# Nanobody swaps against a Saprospiraceae CAP domain protein

The nanobody covers a mixed surface on its target, a CAP domain-containing protein from a Saprospiraceae bacterium. Helices present alanines, glutamates, a tryptophan and a histidine, while adjoining strands and loops add exposed backbone, hydrophobic side chains and more acidic groups.

Target sequence: MNKYILFVIILLSSSIHFQQTKVKVFKYQYDIIQLVNEQRAKGCKCGSKKFSPLPPIAWSAQLEEAAKIQANYMSKKDILTHQGEDGKDLKSRLSRVKYIWRAYSENIADGYESTQEVFEAWMASPGHCKNIMGDYKEMGVYKVNEFWVQDFGTPKI

Starting nanobody: QVQLVESGGGLVQAGASLRLSCAASGSNVWSRAIELGWYRQAPGKQRELVAAISMLDGRINYADSVKGRFTISRDRAKNMVYLQMNSLKPEDTAVYYCNFKLVLSGKVTDSWGQGTQVTVSS

Predicted structure:
């Protein structure tokens, strides 16, 4: 399909103008990216390893969808795991959501009611802290009940 | 402010099974927990890890001496942590303690129960 077919479809729509359906954003998603980017801007120690200030990370709807798939599975089965229902890992979920990655990682958590609590728990864990302070450009987070999934990625361009 | 109470200990013969329970209570007991565990202490010995579950990656760590015989689990809805102990040996005789590792004001702090005695006779 060339751009002329796409433009004709858009122009034949009732408004002529391009309208994007706004994706629903939960407050905890807004809060977690603020906490992550505040931390990245300051740097920190993850365990004994020092991290210099990093650029802000952007939200990815695709990484959010990958996180949602896993959070639903974990909540449904009451299990904390990086392994999905199909027995596969985050790499497979990124493929399902059509995220073409150069790098990725994942943080999970069980039992946290608030964004502040889960963020503090991840920062207190050296491995999870290193993911938050990783060389990633994007993230997505989803929570089902008290199961949290935080997916990081850098798109392949 | 997390309170942990163990139960299910007792005197059993070698080869028997026991299930220990740890009831957790207090405000936001799970929201601060990064690790749940069972430790044990035999007379004259130091307290040692038996089994632990990470609340941040789901990994379970067992002491080599209990692998394949003991299973740790949790039920967040019931505020319970369990230790299923199968094929018990006299060497498993100890006081068993429930442990939560909590994040409080950015620091990891241990919370302990009072312990429950397990005695395995030969």
């Amino acid at each position: 399909m060339n751009k002329y077919i796409l433009f004709v479809i858009i122009l034949l729509s009732s408004s002529i103008h391009f309208q994007q359906t706004k994706v629903k954003v939960f407050k905890y998603q807004y809060d977690i990216i603020q906490l992550v980017n505040e931390q990245r801007a300051k740097g920190c120690k993850c365990g004994s390893k020092k991290f210099s200030p990093l650029p802000p990370i952007a939200w990815s709807a695709q990484l959010e969808e990958a996180a949602k798939i896993q959070a639903n599975y974990m909540s449904k089965k009451d299990i904390l795991t990086h392994q999905g229902e199909d027995g596969k890992d985050l790499k497979s979920r990124l493929s399902r959501v059509k995220y073409i990655w150069r790098a990725y990682s994942e943080n999970i958590a069980d039992g946290y009611e608030s964004t502040q609590e889960v963020f503090e728990a991840w920062m207190a864990s050296p491995g999870h802290c290193k993911n938050i302070m990783g060389d990633y450009k994007e993230m997505g987070v989803y929570k089902v009940n008290e199961f949290w999934v935080q997916d990081f990625g850098t798109p392949k361009i | 402010q997390v309170q942990l109470v163990e139960s299910g200990g007792g005197l059993v013969q070698a080869g028997a099974s026991l299930r220990l329970s740890c009831a957790a209570s207090g405000s936001n007991v799970w929201s601060r927990a990064i690790e749940l565990g069972w430790y044990r202490q035999a007379p004259g010995k130091q307290r040692e890890l038996v089994a632990a579950i990470s609340m941040l990656d789901g990994r379970i760590n067992y002491a080599d001496s209990v692998k394949g015989r003991f299973t740790i689990s949790r039920d967040r809805a019931k505020n319970m942590v369990y230790l299923q102990m199968n094929s018990l040996k006299p060497e498993d005789t100890a006081v068993y303690y429930c442990n939560f590792k909590l994040v409080l004001s950015g620091k990891v702090t241990d919370s302990w129960g009072q312990g429950t005695q397990v005695t395995v006779s030969s």

Numbering runs sequentially along each chain, without an antibody scheme. At the start, binder Leu56 in CDR2 rests against target Ala109, Tyr112, Ala121 and His128. CDR1 hydrogen-bonds around target Gly111, CDR3 meets target Ala124, and framework Arg74 and Arg76 form salt bridges.

All structures are computed, and each verdict on binding is a prediction from scoring a modeled interface, not a measurement. Every round modifies the incumbent, the best design so far, and is compared with it. Swapped residues always belong to the binder.

## Round 1: serine in place of Asp57

This CDR2 swap is computed to be unfavorable. Both side chains only graze target Leu80, His82 and Ile108. Farther off, binder Ser31 loses hydrogen bonds to the target backbone, and target Asp78 trades binder Arg74 for Arg76, so the cost may be indirect.

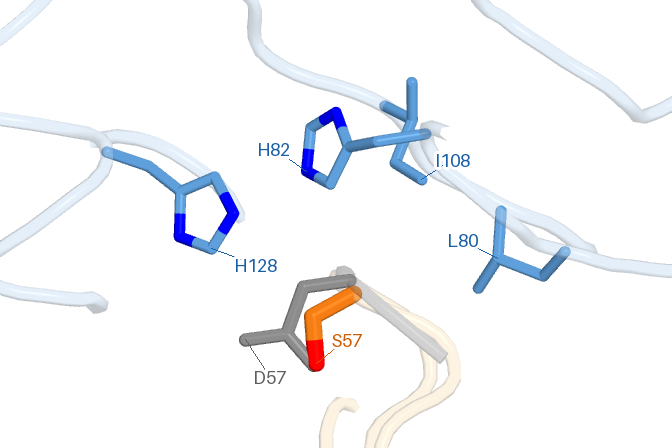
Serine (orange) in place of Asp57 (gray), with target Leu80, His82, Ile108 and His128 (blue). Here and below, any dashes link polar atoms that lie close in one sampled model; a bond that most other predictions lack is treated as absent in the text.

## Round 2: threonine in place of Asp57

Threonine underperforms badly in silico. It keeps aspartate's glancing contacts, but binder Trp30 leaves target Gly111 and binder Ser31 again loses hydrogen bonds. The contacts do not explain why it costs more than serine.

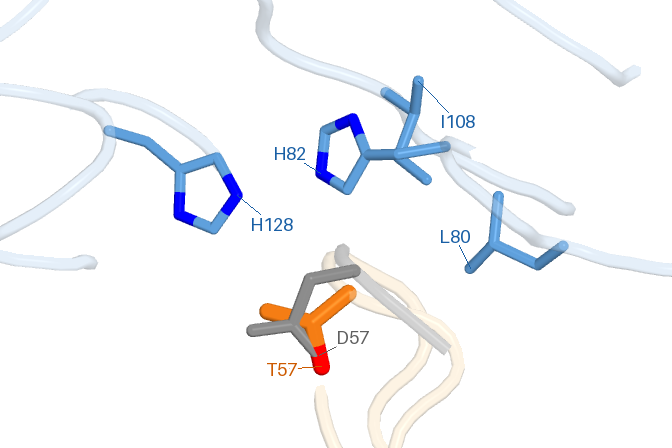
Threonine in place of Asp57, with target Leu80, His82, Ile108 and His128.

## Round 3: glutamine in place of Ile34, asparagine in place of Ser54

The pair is far inferior by the score. Ile34 in CDR1 sits against target Ala121, which glutamine merely brushes, while position 54 stays marginal to target Leu80. Losing a nonpolar contact is a plausible cause, though neither swap is tested alone.

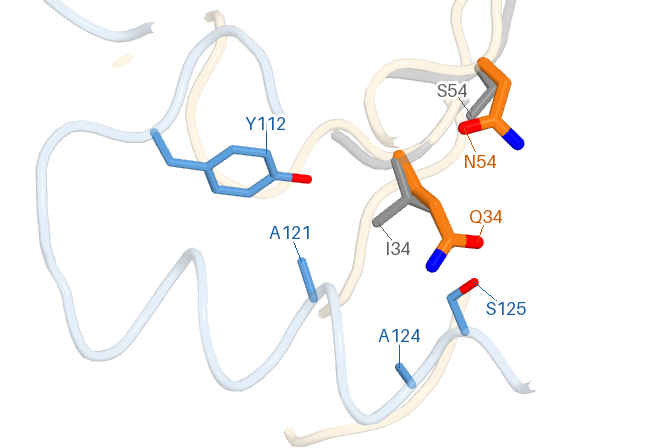
Glutamine in place of Ile34 and asparagine in place of Ser54, with target Tyr112, Ala121, Ala124 and Ser125.

## Round 4: valine in place of Leu104

By the score, this CDR3 swap is about level with the incumbent, and it is not kept. Neither side chain makes lasting contact with the target.

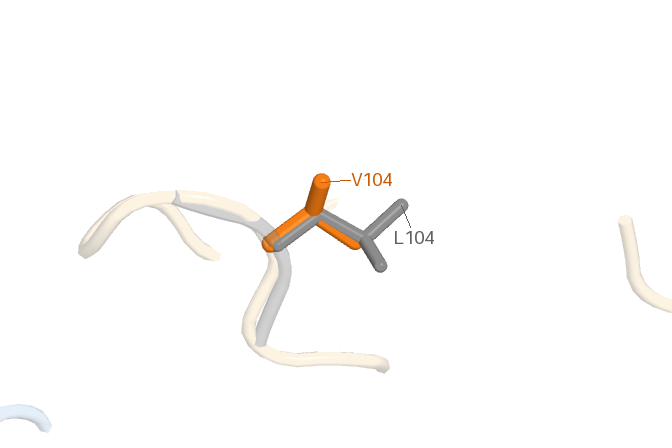
Valine in place of Leu104, with no target residue near enough to draw.

## Round 5: serine in place of Asp57, tyrosine in place of Gly58

The model rates this CDR2 variant less likely to bind. Tyrosine reaches target His82, and binder Met55 and Leu56 gain contacts with target Tyr112 and Trp122, respectively. However, CDR1 loses packing and hydrogen bonds around target Gly111 and Glu113, which may outweigh those gains.

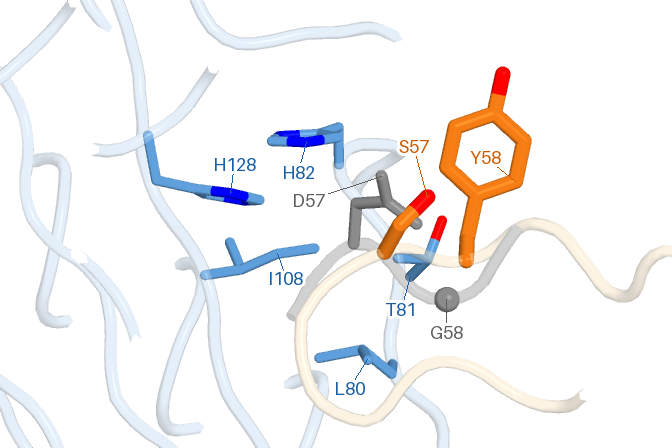
Serine in place of Asp57 and tyrosine in place of Gly58, with target Leu80, His82 and Ile108.

## Round 6: leucine in place of Asn28

This CDR1 swap is computed to be roughly neutral, so the incumbent stays. Both residues only skim target Glu117. The CDR1 contacts lost in round 5 disappear here too, so their loss alone seems insufficient to explain the earlier setbacks.

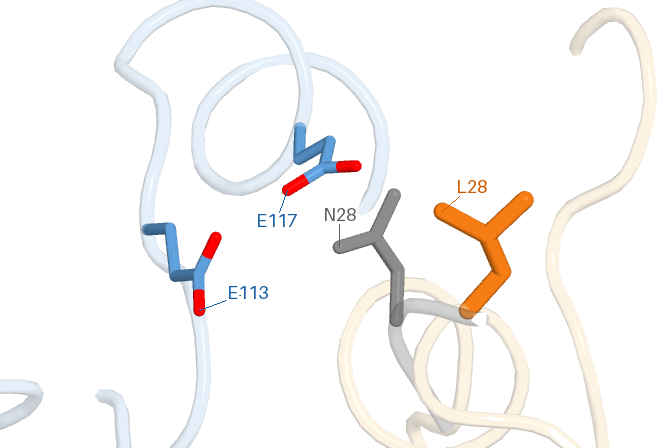
Leucine in place of Asn28, with target Glu113 and Glu117.

## Round 7: glutamate in place of Ala33, leucine in place of Ser54, lysine in place of Leu56, alanine in place of Gly58

Together these swaps are computed to be highly unfavorable, and the binder cannot be placed reliably. In the incumbent, the Ala33 backbone hydrogen-bonds to target Tyr112, Leu56 occupies a largely nonpolar patch, and Ser54 and Gly58 graze target Leu80. Charging that patch could be costly, but any of the swaps may contribute.

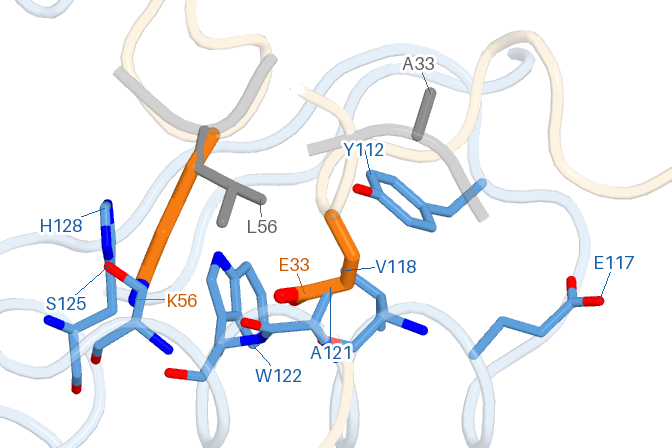
Lysine in place of Leu56 and glutamate in place of Ala33, overlaid on the incumbent's pose, with target Tyr112, Glu117, Ala121 and His128.

## Round 8: lysine in place of Arg32, phenylalanine in place of Val103

This variant is much less likely to bind, by the model, and its position is uncertain. Arg32 in CDR1 only brushes target Tyr112 and Glu117, whereas Val103 in CDR3 lies against target Ala124. Phenylalanine may be too bulky there, although its effect is not isolated.

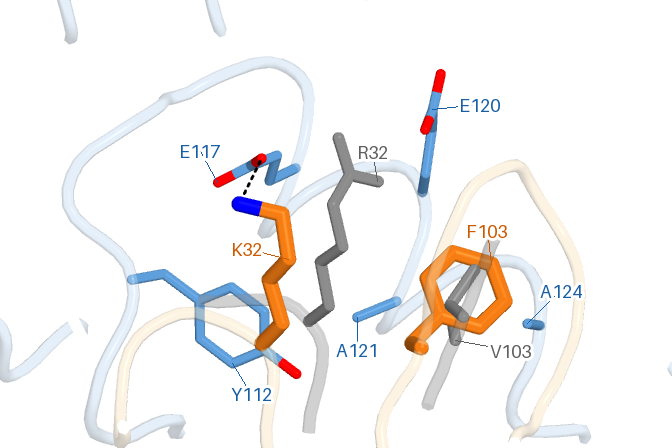
Phenylalanine in place of Val103 and lysine in place of Arg32, with target Tyr112, Glu117 and Ala124.

## Round 9: aspartate in place of Ser31, glutamine in place of Leu56, aspartate in place of Gly58, threonine in place of Val103

In silico, the combination underperforms severely, yielding no dependable complex. Two nonpolar contact residues turn polar, and Ser31, a hydrogen-bond partner of target Glu117, becomes an acid that could repel it. The individual costs cannot be separated.

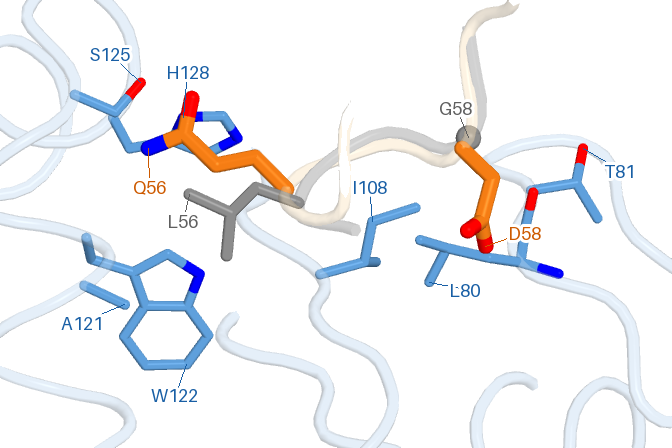
Glutamine in place of Leu56 and aspartate in place of Gly58, overlaid on the incumbent's pose, with target Leu80, Ala121, Trp122 and His128.

## Round 10: arginine in place of Val103

Arginine is far inferior by the score and leaves the binding geometry unresolved. Despite nearby target glutamates, valine's spot on target Ala124 appears to suit a compact nonpolar group better than a long charged one.

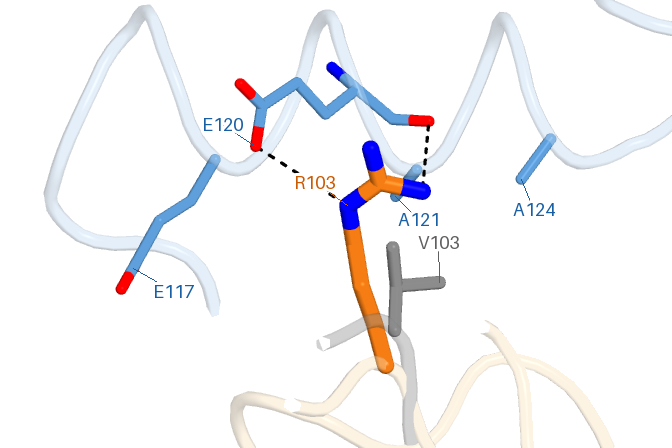
Arginine in place of Val103, with target Glu117, Glu120, Ala121 and Ala124.

## Round 11: glutamine in place of Leu56

Alone, this swap is computed to be strongly unfavorable, with no trustworthy placement. Leucine's alanine and aromatic neighbors on the target probably offer an amide little compensation for shedding water. This change could suffice to explain round 9.

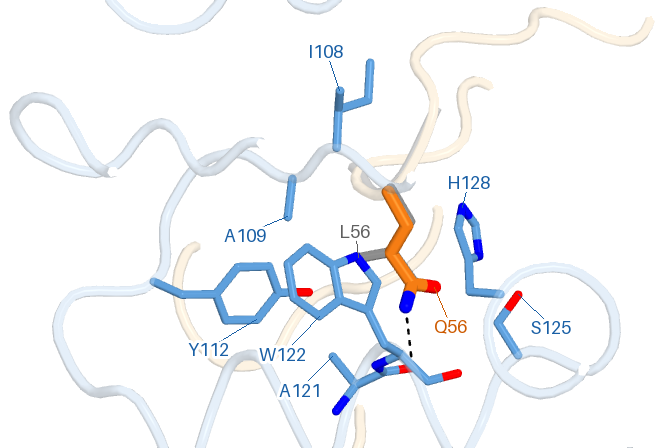
Glutamine in place of Leu56, with target Ala109, Tyr112, Ala121 and His128.

## Round 12: isoleucine in place of Arg59, valine in place of Leu104

The pair outperforms the incumbent in silico, and both swaps carry forward. Since valine alone changes little in round 4, Ile59 in CDR2 is the likelier contributor. Neither position steadily touches the target before or after, so contacts leave the gain unexplained.

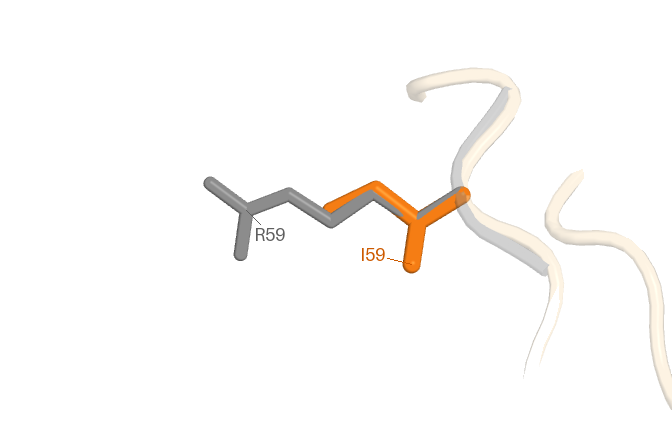
Isoleucine in place of Arg59, with no target residue near enough to draw.

## Round 13: lysine in place of Met55

By the model, this CDR2 variant is more likely to bind, and it becomes the incumbent. The backbone hydrogen bond to target Asp110 persists, while packing shifts from that residue to target Tyr112. A positive charge may suit this acidic neighborhood, though lysine forms no salt bridge. Target Asp78 switches from binder Arg74 to Arg76.

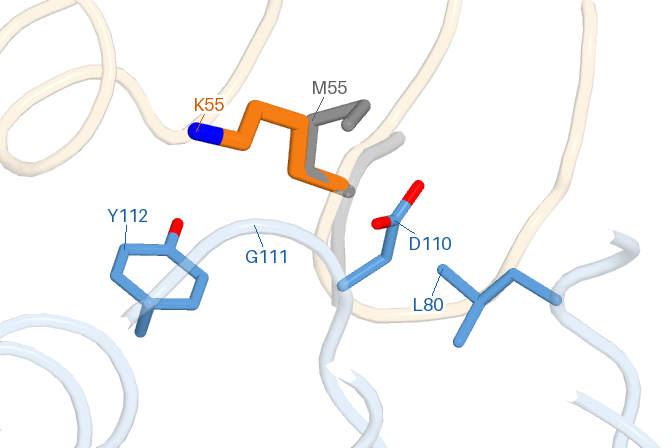
Lysine in place of Met55, with target Leu80, Asp110, Gly111 and Tyr112.

## Round 14: tyrosine in place of Trp30, serine in place of Asp57, proline in place of Gly58, isoleucine in place of Leu102

This set is superior by the score and is kept whole. Proline meets target His82, which glycine does not, and may stiffen CDR2. Binder Lys55 adds contact with target Gly111, and binder Arg74 regains target Asp78. Tyr30 and Ile102 make no lasting contact, and Ser57, unfavorable alone, only skims target Leu80. No single swap can be credited.

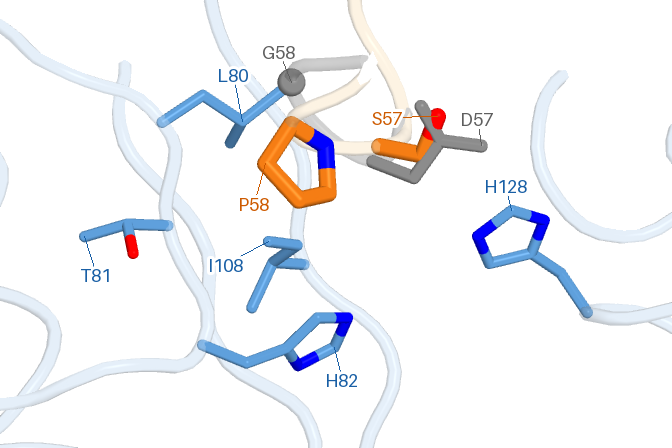
Proline in place of Gly58 and serine in place of Asp57, with target Leu80, His82 and Ile108.

## Round 15: valine in place of Ala33, methionine in place of Ser54, valine in place of Leu56, histidine in place of Val108

These swaps underperform by a wide margin in silico. The shorter Val56 keeps target Ala121, Trp122 and His128 but loses Ala109 and Tyr112, and binder Val103 slips off target Ala124. Contacts at the other swapped positions change little, which suggests, without proving, that valine underfills leucine's site.

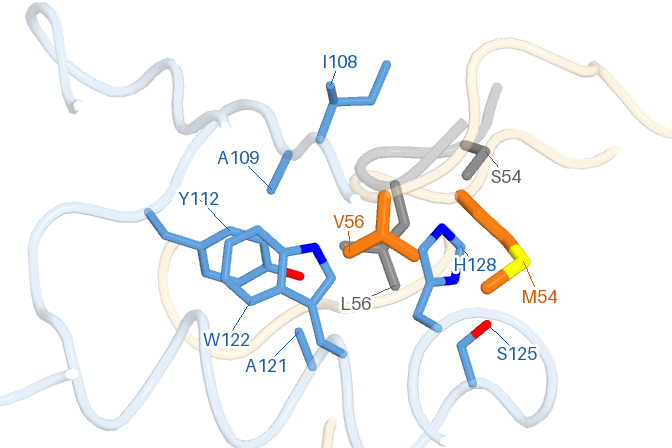
Valine in place of Leu56 and methionine in place of Ser54, with target Ala109, Tyr112, Trp122 and His128.

## Round 16: leucine in place of Lys55

Leucine is computed to be unfavorable, so lysine stays. The backbone bond to target Asp110 and packing against target Tyr112 survive, but contact with target Gly111 goes. Binder Arg74 loses its bridge to target Asp78, while binder Arg76 gains one to target Glu146. Lysine's edge over both methionine and leucine is consistent with a benefit from charge.

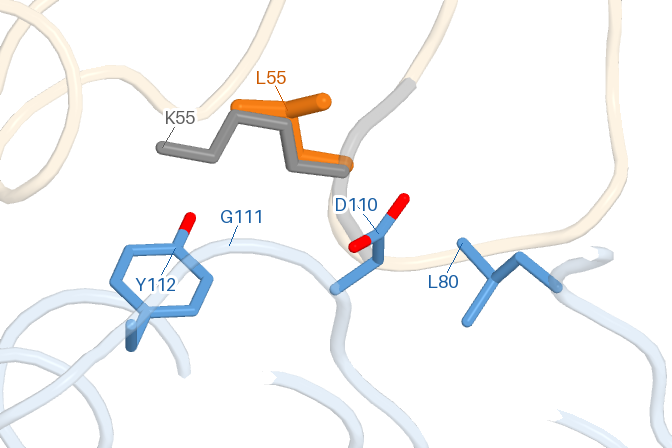
Leucine in place of Lys55, with target Leu80, Asp110, Gly111 and Tyr112.

## The resulting design

The best design combines the swaps of rounds 12, 13 and 14 and is far superior to the start by the score, with a confidently predicted interface.

Final nanobody: QVQLVESGGGLVQAGASLRLSCAASGSNVYSRAIELGWYRQAPGKQRELVAAISKLSPIINYADSVKGRFTISRDRAKNMVYLQMNSLKPEDTAVYYCNFKIVVSGKVTDSWGQGTQVTVSS

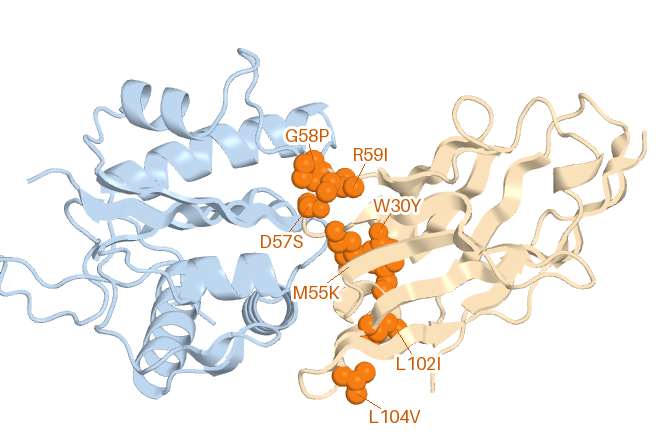
The final complex, with the target pale blue, the binder pale orange and side chains that differ from the start as orange spheres.

## What this target wants from a binder

The predictions favor a nonpolar center: leucine at binder position 56 against target Ala109, Tyr112, Ala121, Trp122 and His128, with binder Ile34 on target Ala121 and compact Val103 on target Ala124. They prefer lysine at 55, backbone-bonded to target Asp110. Binder Pro58, against target His82, and Ile59 are favored within the combinations tested.

Around this center, the modeled interface retains hydrogen bonds from binder Ser31 to target Glu117 and from the binder Ala33 backbone to target Tyr112. Framework Arg74 and Arg76, never swapped, pair with target Asp78 and Asp110.

The predictions argue against glutamine at 56, arginine at 103, leucine at 55, and serine or threonine alone at 57. Less directly, combined swaps also warn against a charged or shorter residue at 56, an aromatic at 103 and a polar residue at 34.